# Fitting a minibinder to a helical patch on an OmpH family protein

A protein surface that mixes oily and charged side chains sets a binder two tasks at once. Nonpolar groups must be covered closely enough to exclude water, while polar groups that lose their water need new partners. The site considered here, on an OmpH family outer membrane protein from Hymenobacteraceae, posed this problem across two helical segments and the short loop between them.

Target sequence: MLLLSLFLVSNLSQAQTPITQVHKAADKLTREMVSVLQLNEADAVQLYKYNRERFTKLATLQQQAAQLTQRQEDLKRSQLEQEYHERIFRILNAQQYVQYKRFKESRREFTQPTQVMASLGR

Starting binder, a minibinder of 93 residues: SNAEVLAMNRDEAIAEAKKLIDRLIDGSPSDFSEEEKAEIKAEMKAALNLLTPDELRELVINLRVYDAVPEITAQDVVNWFTGFVARKLAERQ

Modelled complex:
């Protein structure tokens, strides 16, 4: 009984990606994007916020995934990605947007977000 | 050239923006139907009336960037254009 209770508490804690790991991954991506897109300091501050919010929402969605159908998960992921991209479109000029499109096509954080979030939990 | 664009008056910038909108929406890769393209072009052209001459010139410069990049989709252009207009309106409030 006690061992099962400790196991369940431990597994519940370990099943959740710690917020510090989520923010660390988001901030790393942001630093790379700031460099590639040549963002000014004000836009970089906004991008740190947007990437942390995106990664946090992806982590929350991953925690909920066992309780969702595949269609429900895909709809929720599509909505959060659209919200993120709309924010990005407002801060980038056209040249930066071209570089953003090319950058995200090469990055697992955009092409395989579910797998990236799973790796942060392990 | 950007110098050419910066010399445009409002009417010239609107005319150039309309030409670029037509070329980008009709000529870029797209999942839009012909009816959707017509609606999108009309909405984008109407939104030009919300912009100052300086904002129109900035818009033309950016649309010319997209016009030169073959992998940019019509959806990319619409998404960026909508965000551009929203940002400019917000900055004036």
């Amino acid at each position: 009984m006690l061992l099962l209770s400790l196991f369940l508490v431990s597994n519940l804690s370990q099943a959740q990606t710690p917020i510090t790991q989520v923010h660390k991954a988001a901030d790393k991506l942001t630093r790379e994007m700031v460099s590639v897109l040549q963002l000014n300091e004000a836009d970089a501050v906004q991008l740190y916020k947007y990437n942390r919010e995106r990664f946090t929402k992806l982590a929350t969605l991953q925690q909920q995934a066992a309780q969702l159908t595949q269609r429900q998960e895909d709809l929720k992921r599509s909505q959060l990605e659209q919200e993120y991209h709309e924010r990005i479109f407002r801060i980038l000029n056209a040249q930066q947007y071209v570089q953003y499109k090319r950058f995200k096509e090469s990055r697992r954080e955009f092409t395989q977000p579910t797998q990236v979030m799973a790796s942060l939990g392990r | 050239s950007n110098a050419e664009v910066l010399a445009m008056n409002r009417d010239e910038a609107i005319a150039e923006a309309k030409k670029l909108i037509d070329r980008l929406i009709d000529g870029s890769p797209s999942d839009f139907s012909e009816e959707e393209k017509a609606e999108i072009k009309a909405e984008m052209k109407a939104a030009l009336n919300l912009l100052t001459p300086d904002e129109l010139r900035e818009l033309v410069i950016n649309l010319r960037v997209y016009d030169a990049v073959p992998e940019i989709t019509a959806q990319d252009v619409v998404n960026w254009f909508t965000g551009f207009v929203a940002r400019k309106l917000a900055e004036r409030q």

All structures were computed, and so was every judgment that binding rose, fell or held steady; nothing was measured.

In the starting model, the binder's helix 4 laid Asn62, Val65 and Tyr66 against target Ala94, with Tyr66 also reaching target Tyr97 and Val98. The binder's next loop supplied Val69, Glu71 and Ile72, and its helix 5 supplied Asp76, Asn79, Trp80 and Arg87. Each mutant was made from the running best, initially the starting binder, and its substitutions were kept only if it improved on that design.

## Helix 5 and the preceding loop

The first mutant had glutamate in place of Leu6 and phenylalanine in place of Trp80, and was predicted to be a poorer binder than the running best. No reliable complex emerged. Binder Trp80 had hydrogen-bonded to the backbone of target Leu92, which phenylalanine's ring cannot do, while Leu6 in helix 1 had made no lasting contact with the target. Either the missing bond or a new charge unsettling the binder's fold could have been responsible.

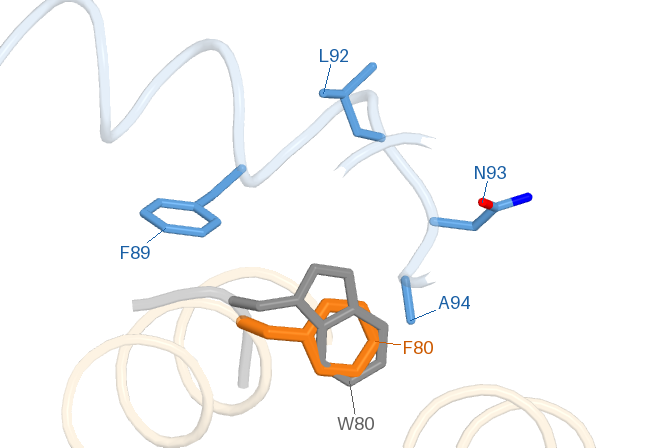
Phenylalanine in place of binder Trp80 near target Phe89, Leu92, Asn93 and Ala94, with the old side chain gray, the new one orange and target residues blue. The close-ups each come from a single predicted structure, whose polar contacts are dashed; the description keeps to bonds found in a majority of the models.

With glycine in place of Ile72, glutamine in place of Ala86 and lysine in place of Arg87, the binder was expected to underperform the running best by a wide margin. Its position on the target became uncertain. Binder Ile72 had rested on target Tyr97 and Val98, and glycine leaves no side chain to cover them. Binder Ala86 had grazed target Arg90, and Arg87 had hydrogen-bonded to that residue's backbone. Lost nonpolar cover was a plausible cause, though inseparable from the other changes.

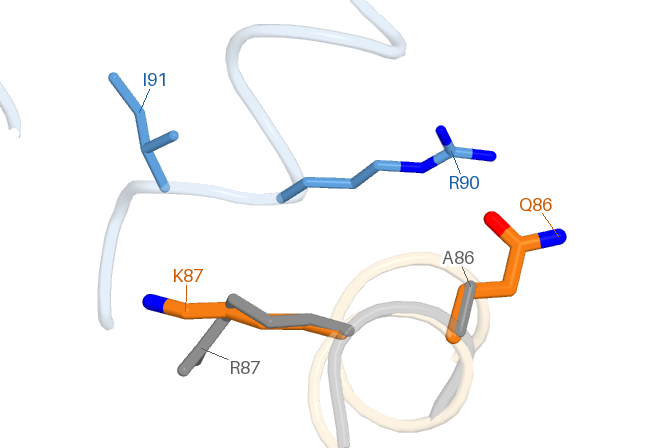
Glutamine in place of binder Ala86 and lysine in place of Arg87 beside target Arg90 and Ile91, with the mutant laid onto the earlier design's pose.

The mutant with isoleucine in place of Glu71 appeared, by computation, to bind far less strongly than the running best. Binder Glu71 had formed a salt bridge from the loop to target Arg102. Isoleucine offers nothing to a positive charge, which probably explained why no convincing arrangement was found.

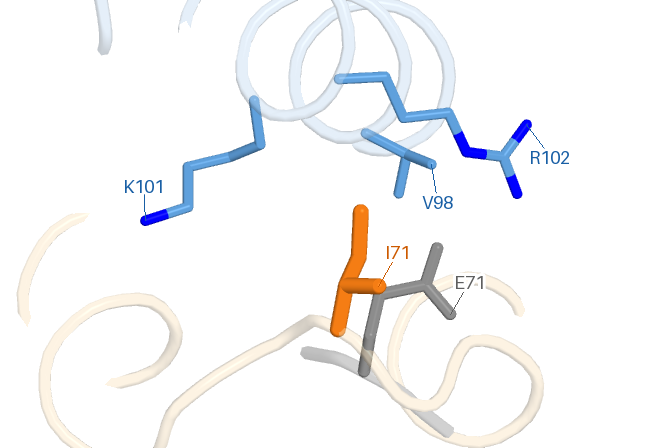
Isoleucine in place of binder Glu71, with target Val98, Lys101 and Arg102.

## Helix 1 and the helix 4 face

Glycine in place of Ala7 gave a binder predicted to be on par with the running best. Neither residue made a steady contact with the target from this position in helix 1. Glycine tends to destabilize helices, but no cost was apparent, and alanine was retained.

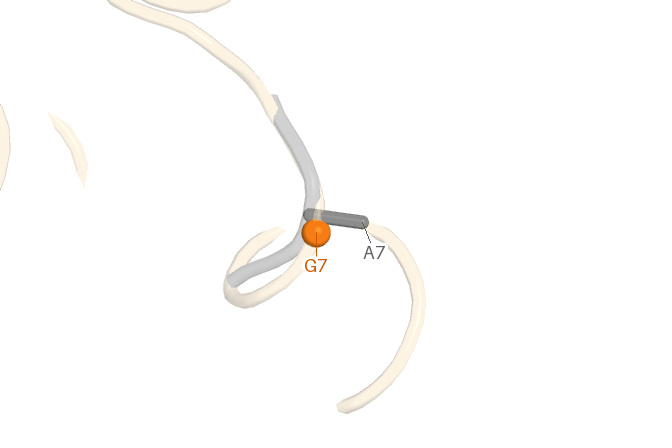
Glycine in place of binder Ala7, with no target residue close enough to be drawn.

When isoleucine in place of Asn62 was combined with valine in place of Asn79, the binder was expected to fall far short of the running best. The model no longer placed it with confidence. Binder Asn62 had touched target Ala94 and hydrogen-bonded to its backbone, and Asn79 had lain against target Phe89. Both replacements were nonpolar and branched at the beta carbon, so lost hydrogen bonding or an awkward fit at either site might have been the cause.

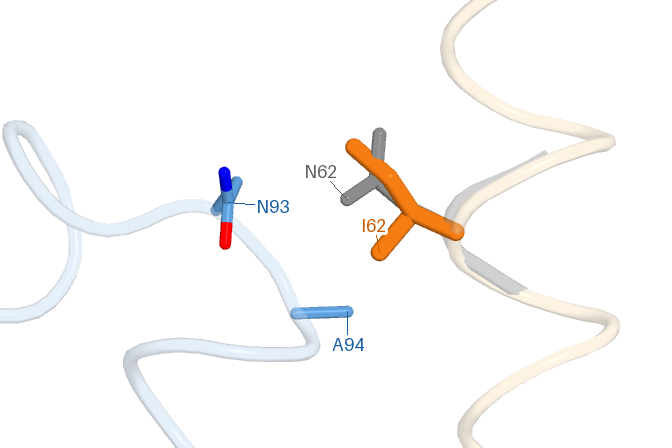
Isoleucine in place of binder Asn62 near target Asn93 and Ala94, with the mutant laid onto the earlier design's pose.

The mutant with aspartate in place of Asn62 and phenylalanine in place of Tyr66 was modelled as binding far more strongly, and it became the running best. Binder Asp62 preserved both the packing and the backbone hydrogen bond at target Ala94. Phe66 covered target Ala94, Tyr97 and Val98, as tyrosine had, and binder Trp80 gained a contact with target Tyr97. Shedding a hydroxyl may have suited this largely nonpolar patch, but this mutant alone could not apportion the credit.

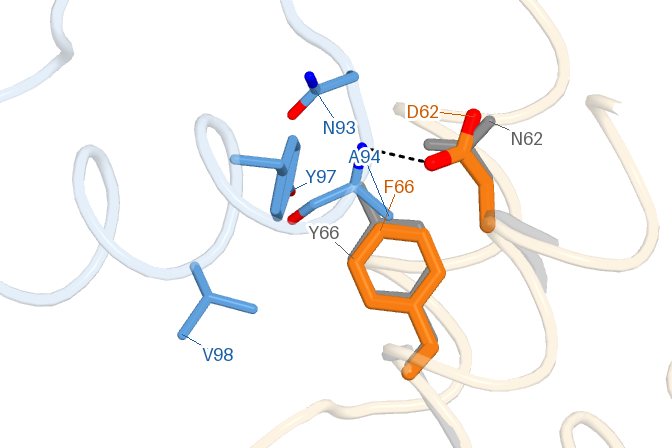
Phenylalanine in place of binder Tyr66 and aspartate in place of Asn62, with target Asn93, Ala94, Tyr97 and Val98.

## Around target Ala94, Val98 and Arg102

Threonine in place of Val77 left predicted binding about level with the running best, and was not kept. This helix 5 position had no persistent target contact before or after. The hydrogen bond from binder Asp62 to the backbone of target Ala94 dropped out of the model without evident penalty, suggesting that this bond alone was not decisive.

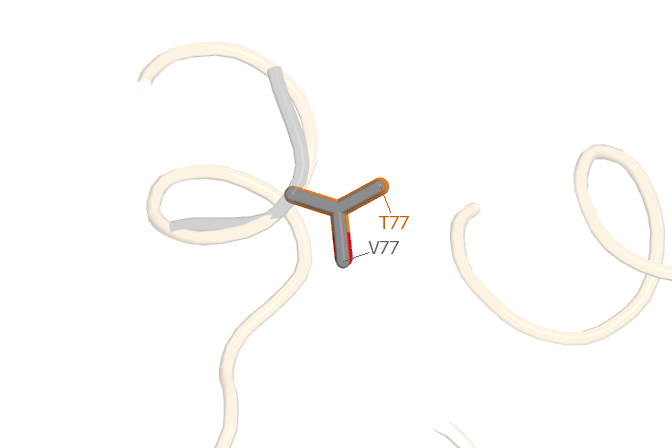
Threonine in place of binder Val77, with no target residue near enough to be drawn.

With leucine in place of Glu71, the binder was expected to underperform the running best severely. The salt bridge to target Arg102 was again impossible, and no dependable complex was obtained. Leucine branches differently from isoleucine yet fared similarly, pointing to the lost carboxylate as the likely cause.

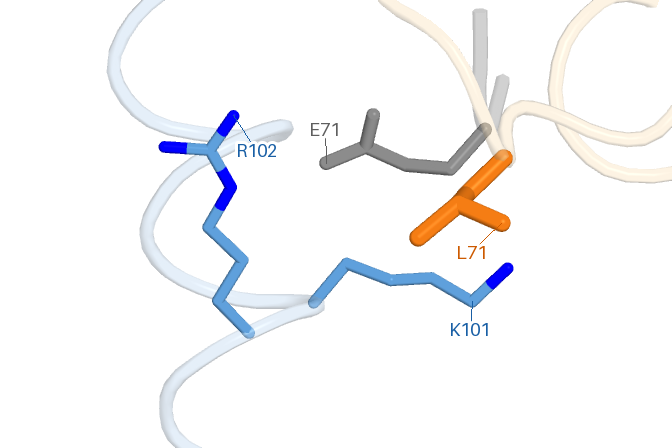
Leucine in place of binder Glu71, with target Lys101 and Arg102.

In the calculations, the mutant with isoleucine in place of Phe66 seemed to bind much less strongly than the running best. Its placement was unresolved. The binder's flat ring had spanned target Ala94, Tyr97 and Val98, and a shorter, branched side chain presumably could not do the same. Nonpolar character alone was evidently insufficient.

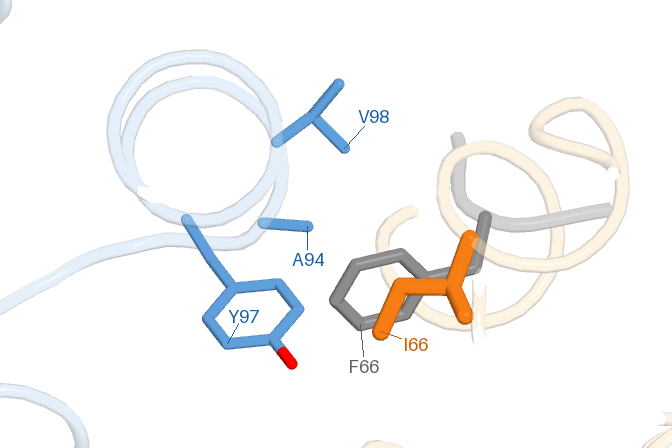
Isoleucine in place of binder Phe66, with target Ala94, Tyr97 and Val98.

Valine in place of Asp62, glutamine in place of Glu71 and glutamate in place of Ala86 together gave a predicted binder far poorer than the running best. No trustworthy pose remained. Valine removed the polar group facing target Ala94, glutamine removed the charge paired with target Arg102, and glutamate added bulk where binder Ala86 had come to rest on target Arg90. The effect at position 71 would fit the earlier mutants, but was not isolated.

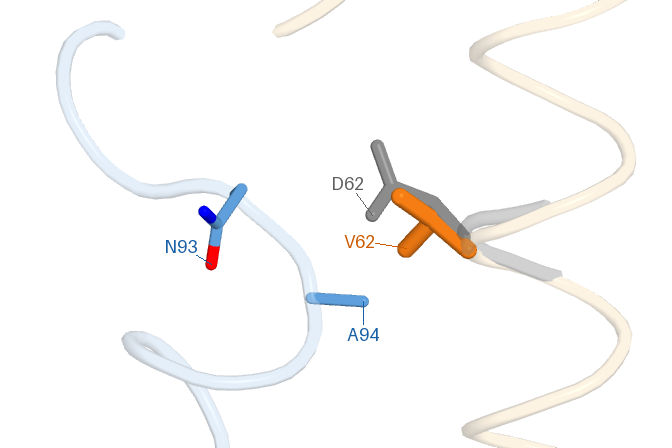
Valine in place of binder Asp62 near target Asn93 and Ala94, with the mutant laid onto the earlier design's pose.

With tyrosine in place of Phe66, the binder was expected to trail the running best by a large margin. This reversal restored only a hydroxyl to the ring that had covered target Ala94, Tyr97 and Val98, yet the complex could no longer be modelled with confidence. Phenylalanine was therefore favored, at least alongside binder Asp62, perhaps because the hydroxyl lost water without finding a partner.

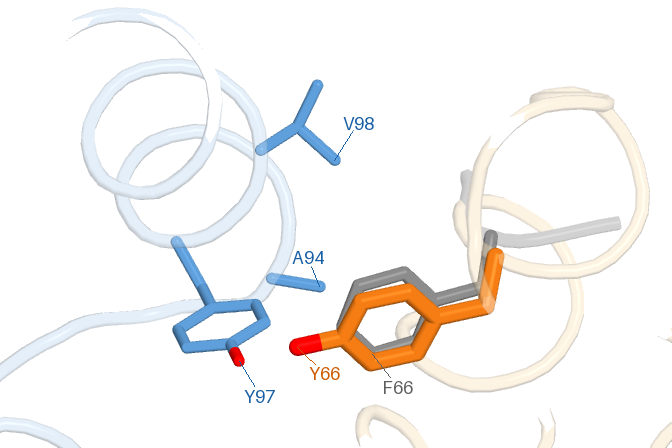
Tyrosine in place of binder Phe66, with target Ala94, Tyr97 and Val98.

The mutant with aspartate in place of Lys18, aspartate in place of Glu55 and asparagine in place of Asp62 was computed to bind more strongly, and all three substitutions passed into the running best. Binder positions 18 and 55 stayed clear of steady target contact, while Asn62 made the same packing contact and backbone hydrogen bond at target Ala94 as aspartate had. The contacts did not explain the gain. They did show, with the outcome, that position 62 needed no charge.

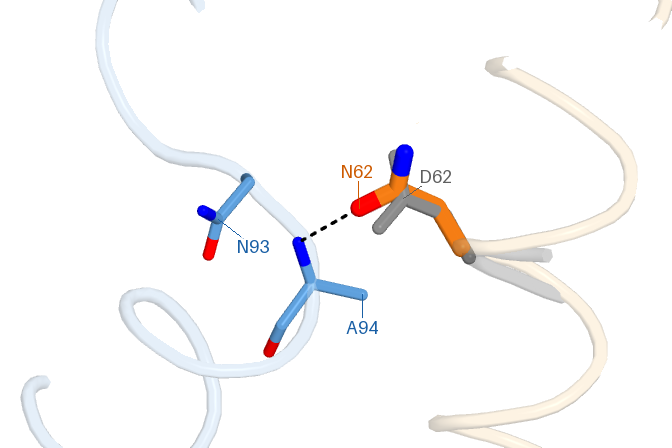
Asparagine in place of binder Asp62, with target Asn93 and Ala94.

## Around target Tyr97 and Lys101

Leucine in place of Ile72, together with lysine in place of Arg87, was predicted to make a poorer binder than the running best. Binder Leu72 still touched target Val98 but lost Tyr97, and binder Phe66 slipped off target Val98. Lys87 only brushed target Arg90, whose backbone arginine had hydrogen-bonded. Both substitutions were conservative, yet each gave up a contact, and either could have contributed.

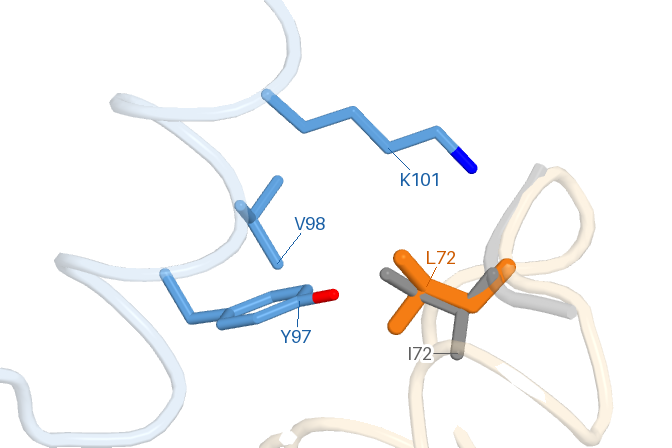
Leucine in place of binder Ile72, with target Tyr97, Val98 and Lys101.

With valine in place of Asp76, the binder was expected to fall well below the running best, a large loss. Binder Asp76 had packed against target Tyr97 and Lys101, hydrogen-bonding to the tyrosine and forming a salt bridge with the lysine. Valine can supply neither polar interaction, the probable reason that no well-defined complex was found.

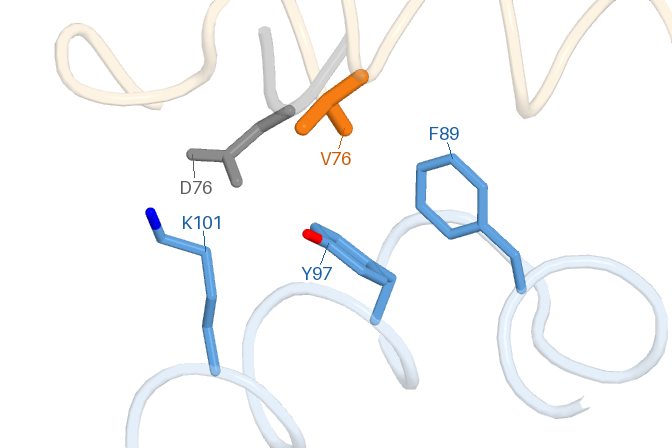
Valine in place of binder Asp76, with target Phe89, Tyr97 and Lys101.

The mutant with aspartate in place of Glu71, asparagine in place of Asp76 and arginine in place of Gly83 was modelled as binding far less strongly than the running best. Its orientation was left in doubt. Binder Glu71 had paired with target Arg102 and made a backbone hydrogen bond to target Lys101; aspartate kept the charge but shortened the reach. Asn76 gave up the charge facing target Lys101. Arg83 put a large cation where glycine had skimmed target Phe89 and Arg90. Any of these could have been harmful.

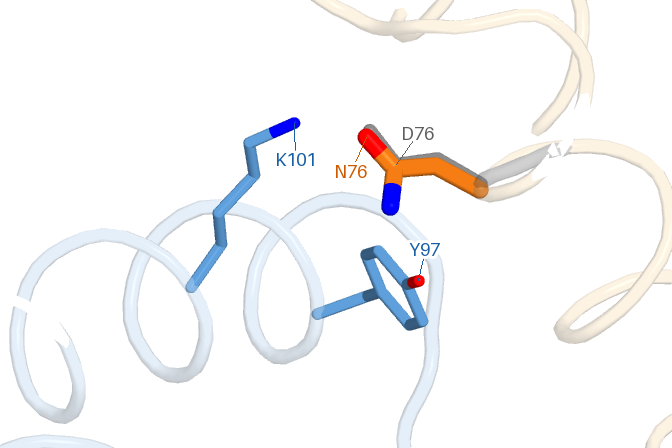
Asparagine in place of binder Asp76 near target Tyr97 and Lys101, with the mutant laid onto the earlier design's pose.

## Helix 5 and the ring positions

Phenylalanine in place of Trp80, now on its own, gave a predicted better binder and joined the running best. Binder Phe80 kept tryptophan's packing on target Asn93 and Ala94, but lost its contact with target Tyr97 and its hydrogen bond to the backbone of target Leu92. The backbone hydrogen bond between binder Glu71 and target Lys101 also disappeared. These losses did not account for an improvement, although the smaller ring may have fitted more easily. The first mutant's setback might thus have come from glutamate at binder position 6, or from the different surrounding sequence.

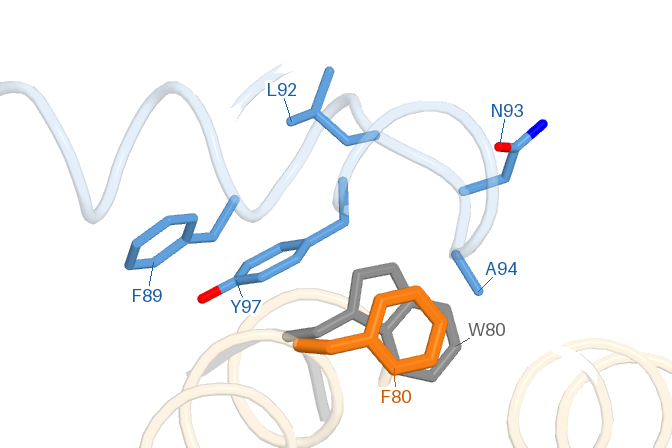
Phenylalanine in place of binder Trp80, with target Phe89, Leu92, Asn93, Ala94 and Tyr97.

With leucine in place of Asn79, the binder was expected to underperform the running best greatly. Binder Asn79 had by then been touching target Phe89 and Tyr97 and hydrogen-bonding to the latter, whereas leucine retained only Phe89. Binder Phe80 gained a contact with target Phe89, but Asp76 stopped packing on target Lys101, and Ala86 on target Arg90. The amide had apparently helped seat helix 5 in a way that extra nonpolar surface could not replace.

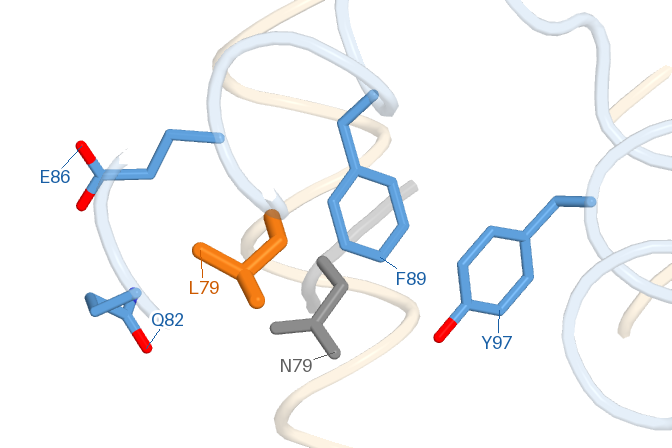
Leucine in place of binder Asn79, with target Gln82, Glu86, Phe89 and Tyr97.

The mutant with glutamine in place of Asp76 and methionine in place of Arg87 seemed, computationally, to bind far less strongly than the running best. No credible binding mode emerged. Glutamine could not reproduce the salt bridge to target Lys101, and methionine lacked the group with which arginine had hydrogen-bonded to the backbone of target Arg90. The result agreed with a need for charge at binder position 76 without proving it.

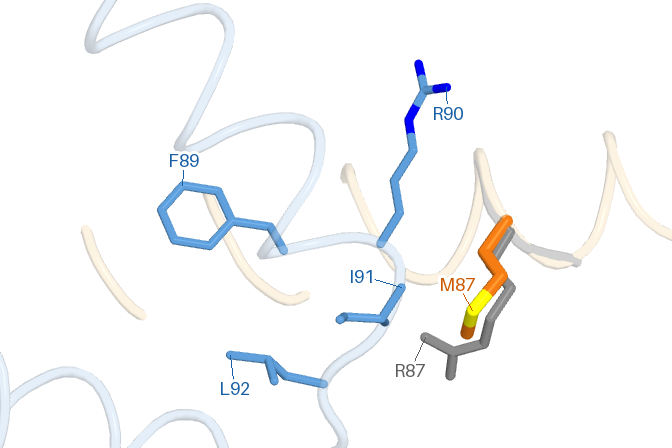
Methionine in place of binder Arg87 near target Phe89, Arg90, Ile91 and Leu92, with the mutant laid onto the earlier design's pose.

Leucine in place of Phe66 and proline in place of Arg87 made a binder predicted to be poorer than the running best. Binder Leu66 reached target Ala94 but neither Tyr97 nor Val98. Pro87 still packed on target Arg90 without the hydrogen bond, and may have strained helix 5. Binder Ile72 also lost target Tyr97, and Ala86 lost target Arg90. The reduced coverage at position 66 supported a role for the ring, though proline could have shared the blame.

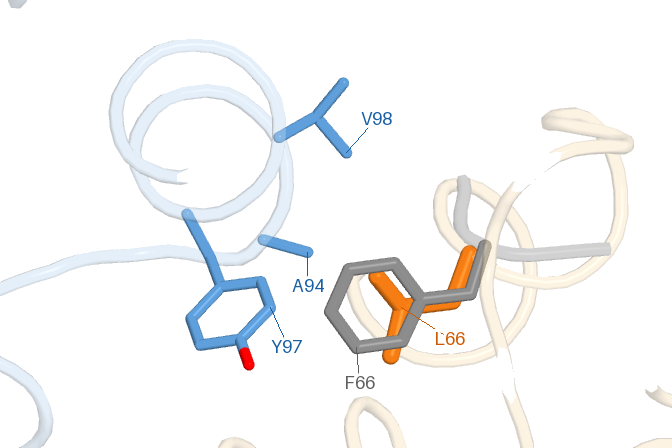
Leucine in place of binder Phe66, with target Ala94, Tyr97 and Val98.

## What the site asks of a binder

The best design overall carried aspartate in place of both Lys18 and Glu55, and phenylalanine in place of both Tyr66 and Trp80. It was predicted to bind far better than the starting design, with a confidently modelled interface.

Final binder sequence: SNAEVLAMNRDEAIAEADKLIDRLIDGSPSDFSEEEKAEIKAEMKAALNLLTPDDLRELVINLRVFDAVPEITAQDVVNFFTGFVARKLAERQ

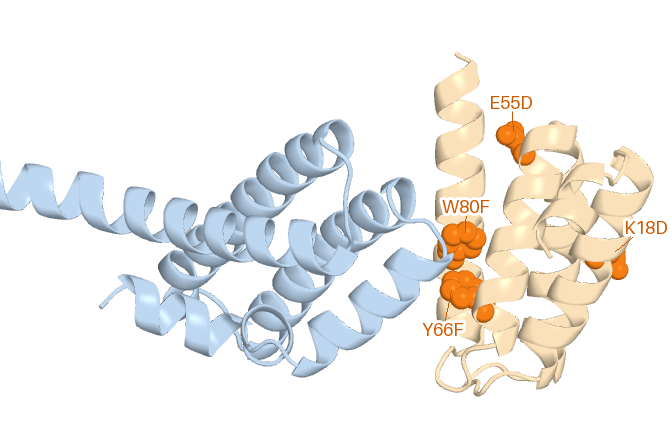
The whole final complex, with the target pale blue, the binder pale orange and side chains that differ from the start as orange spheres.

The predictions favored a nonpolar center over target Ala94, Tyr97 and Val98. Binder position 66 did best with phenylalanine, ahead of tyrosine or isoleucine, supported by Ile72 and by Val65 and Val69, which were never varied. Phenylalanine was also preferred to tryptophan at binder position 80, against target Asn93 and Ala94.

Around that center, the predictions favored specific polar partners: binder Glu71 for target Arg102, Asp76 for target Lys101 and Tyr97, and Asn79 for target Tyr97. A small polar residue at binder position 62, facing target Ala94, and Arg87, facing target Arg90, also appeared suitable, although the evidence came from combined substitutions. The changes to avoid, on these calculations, were nonpolar replacements at binder positions 71, 76 and 79, and removal of the ring or addition of a hydroxyl at position 66.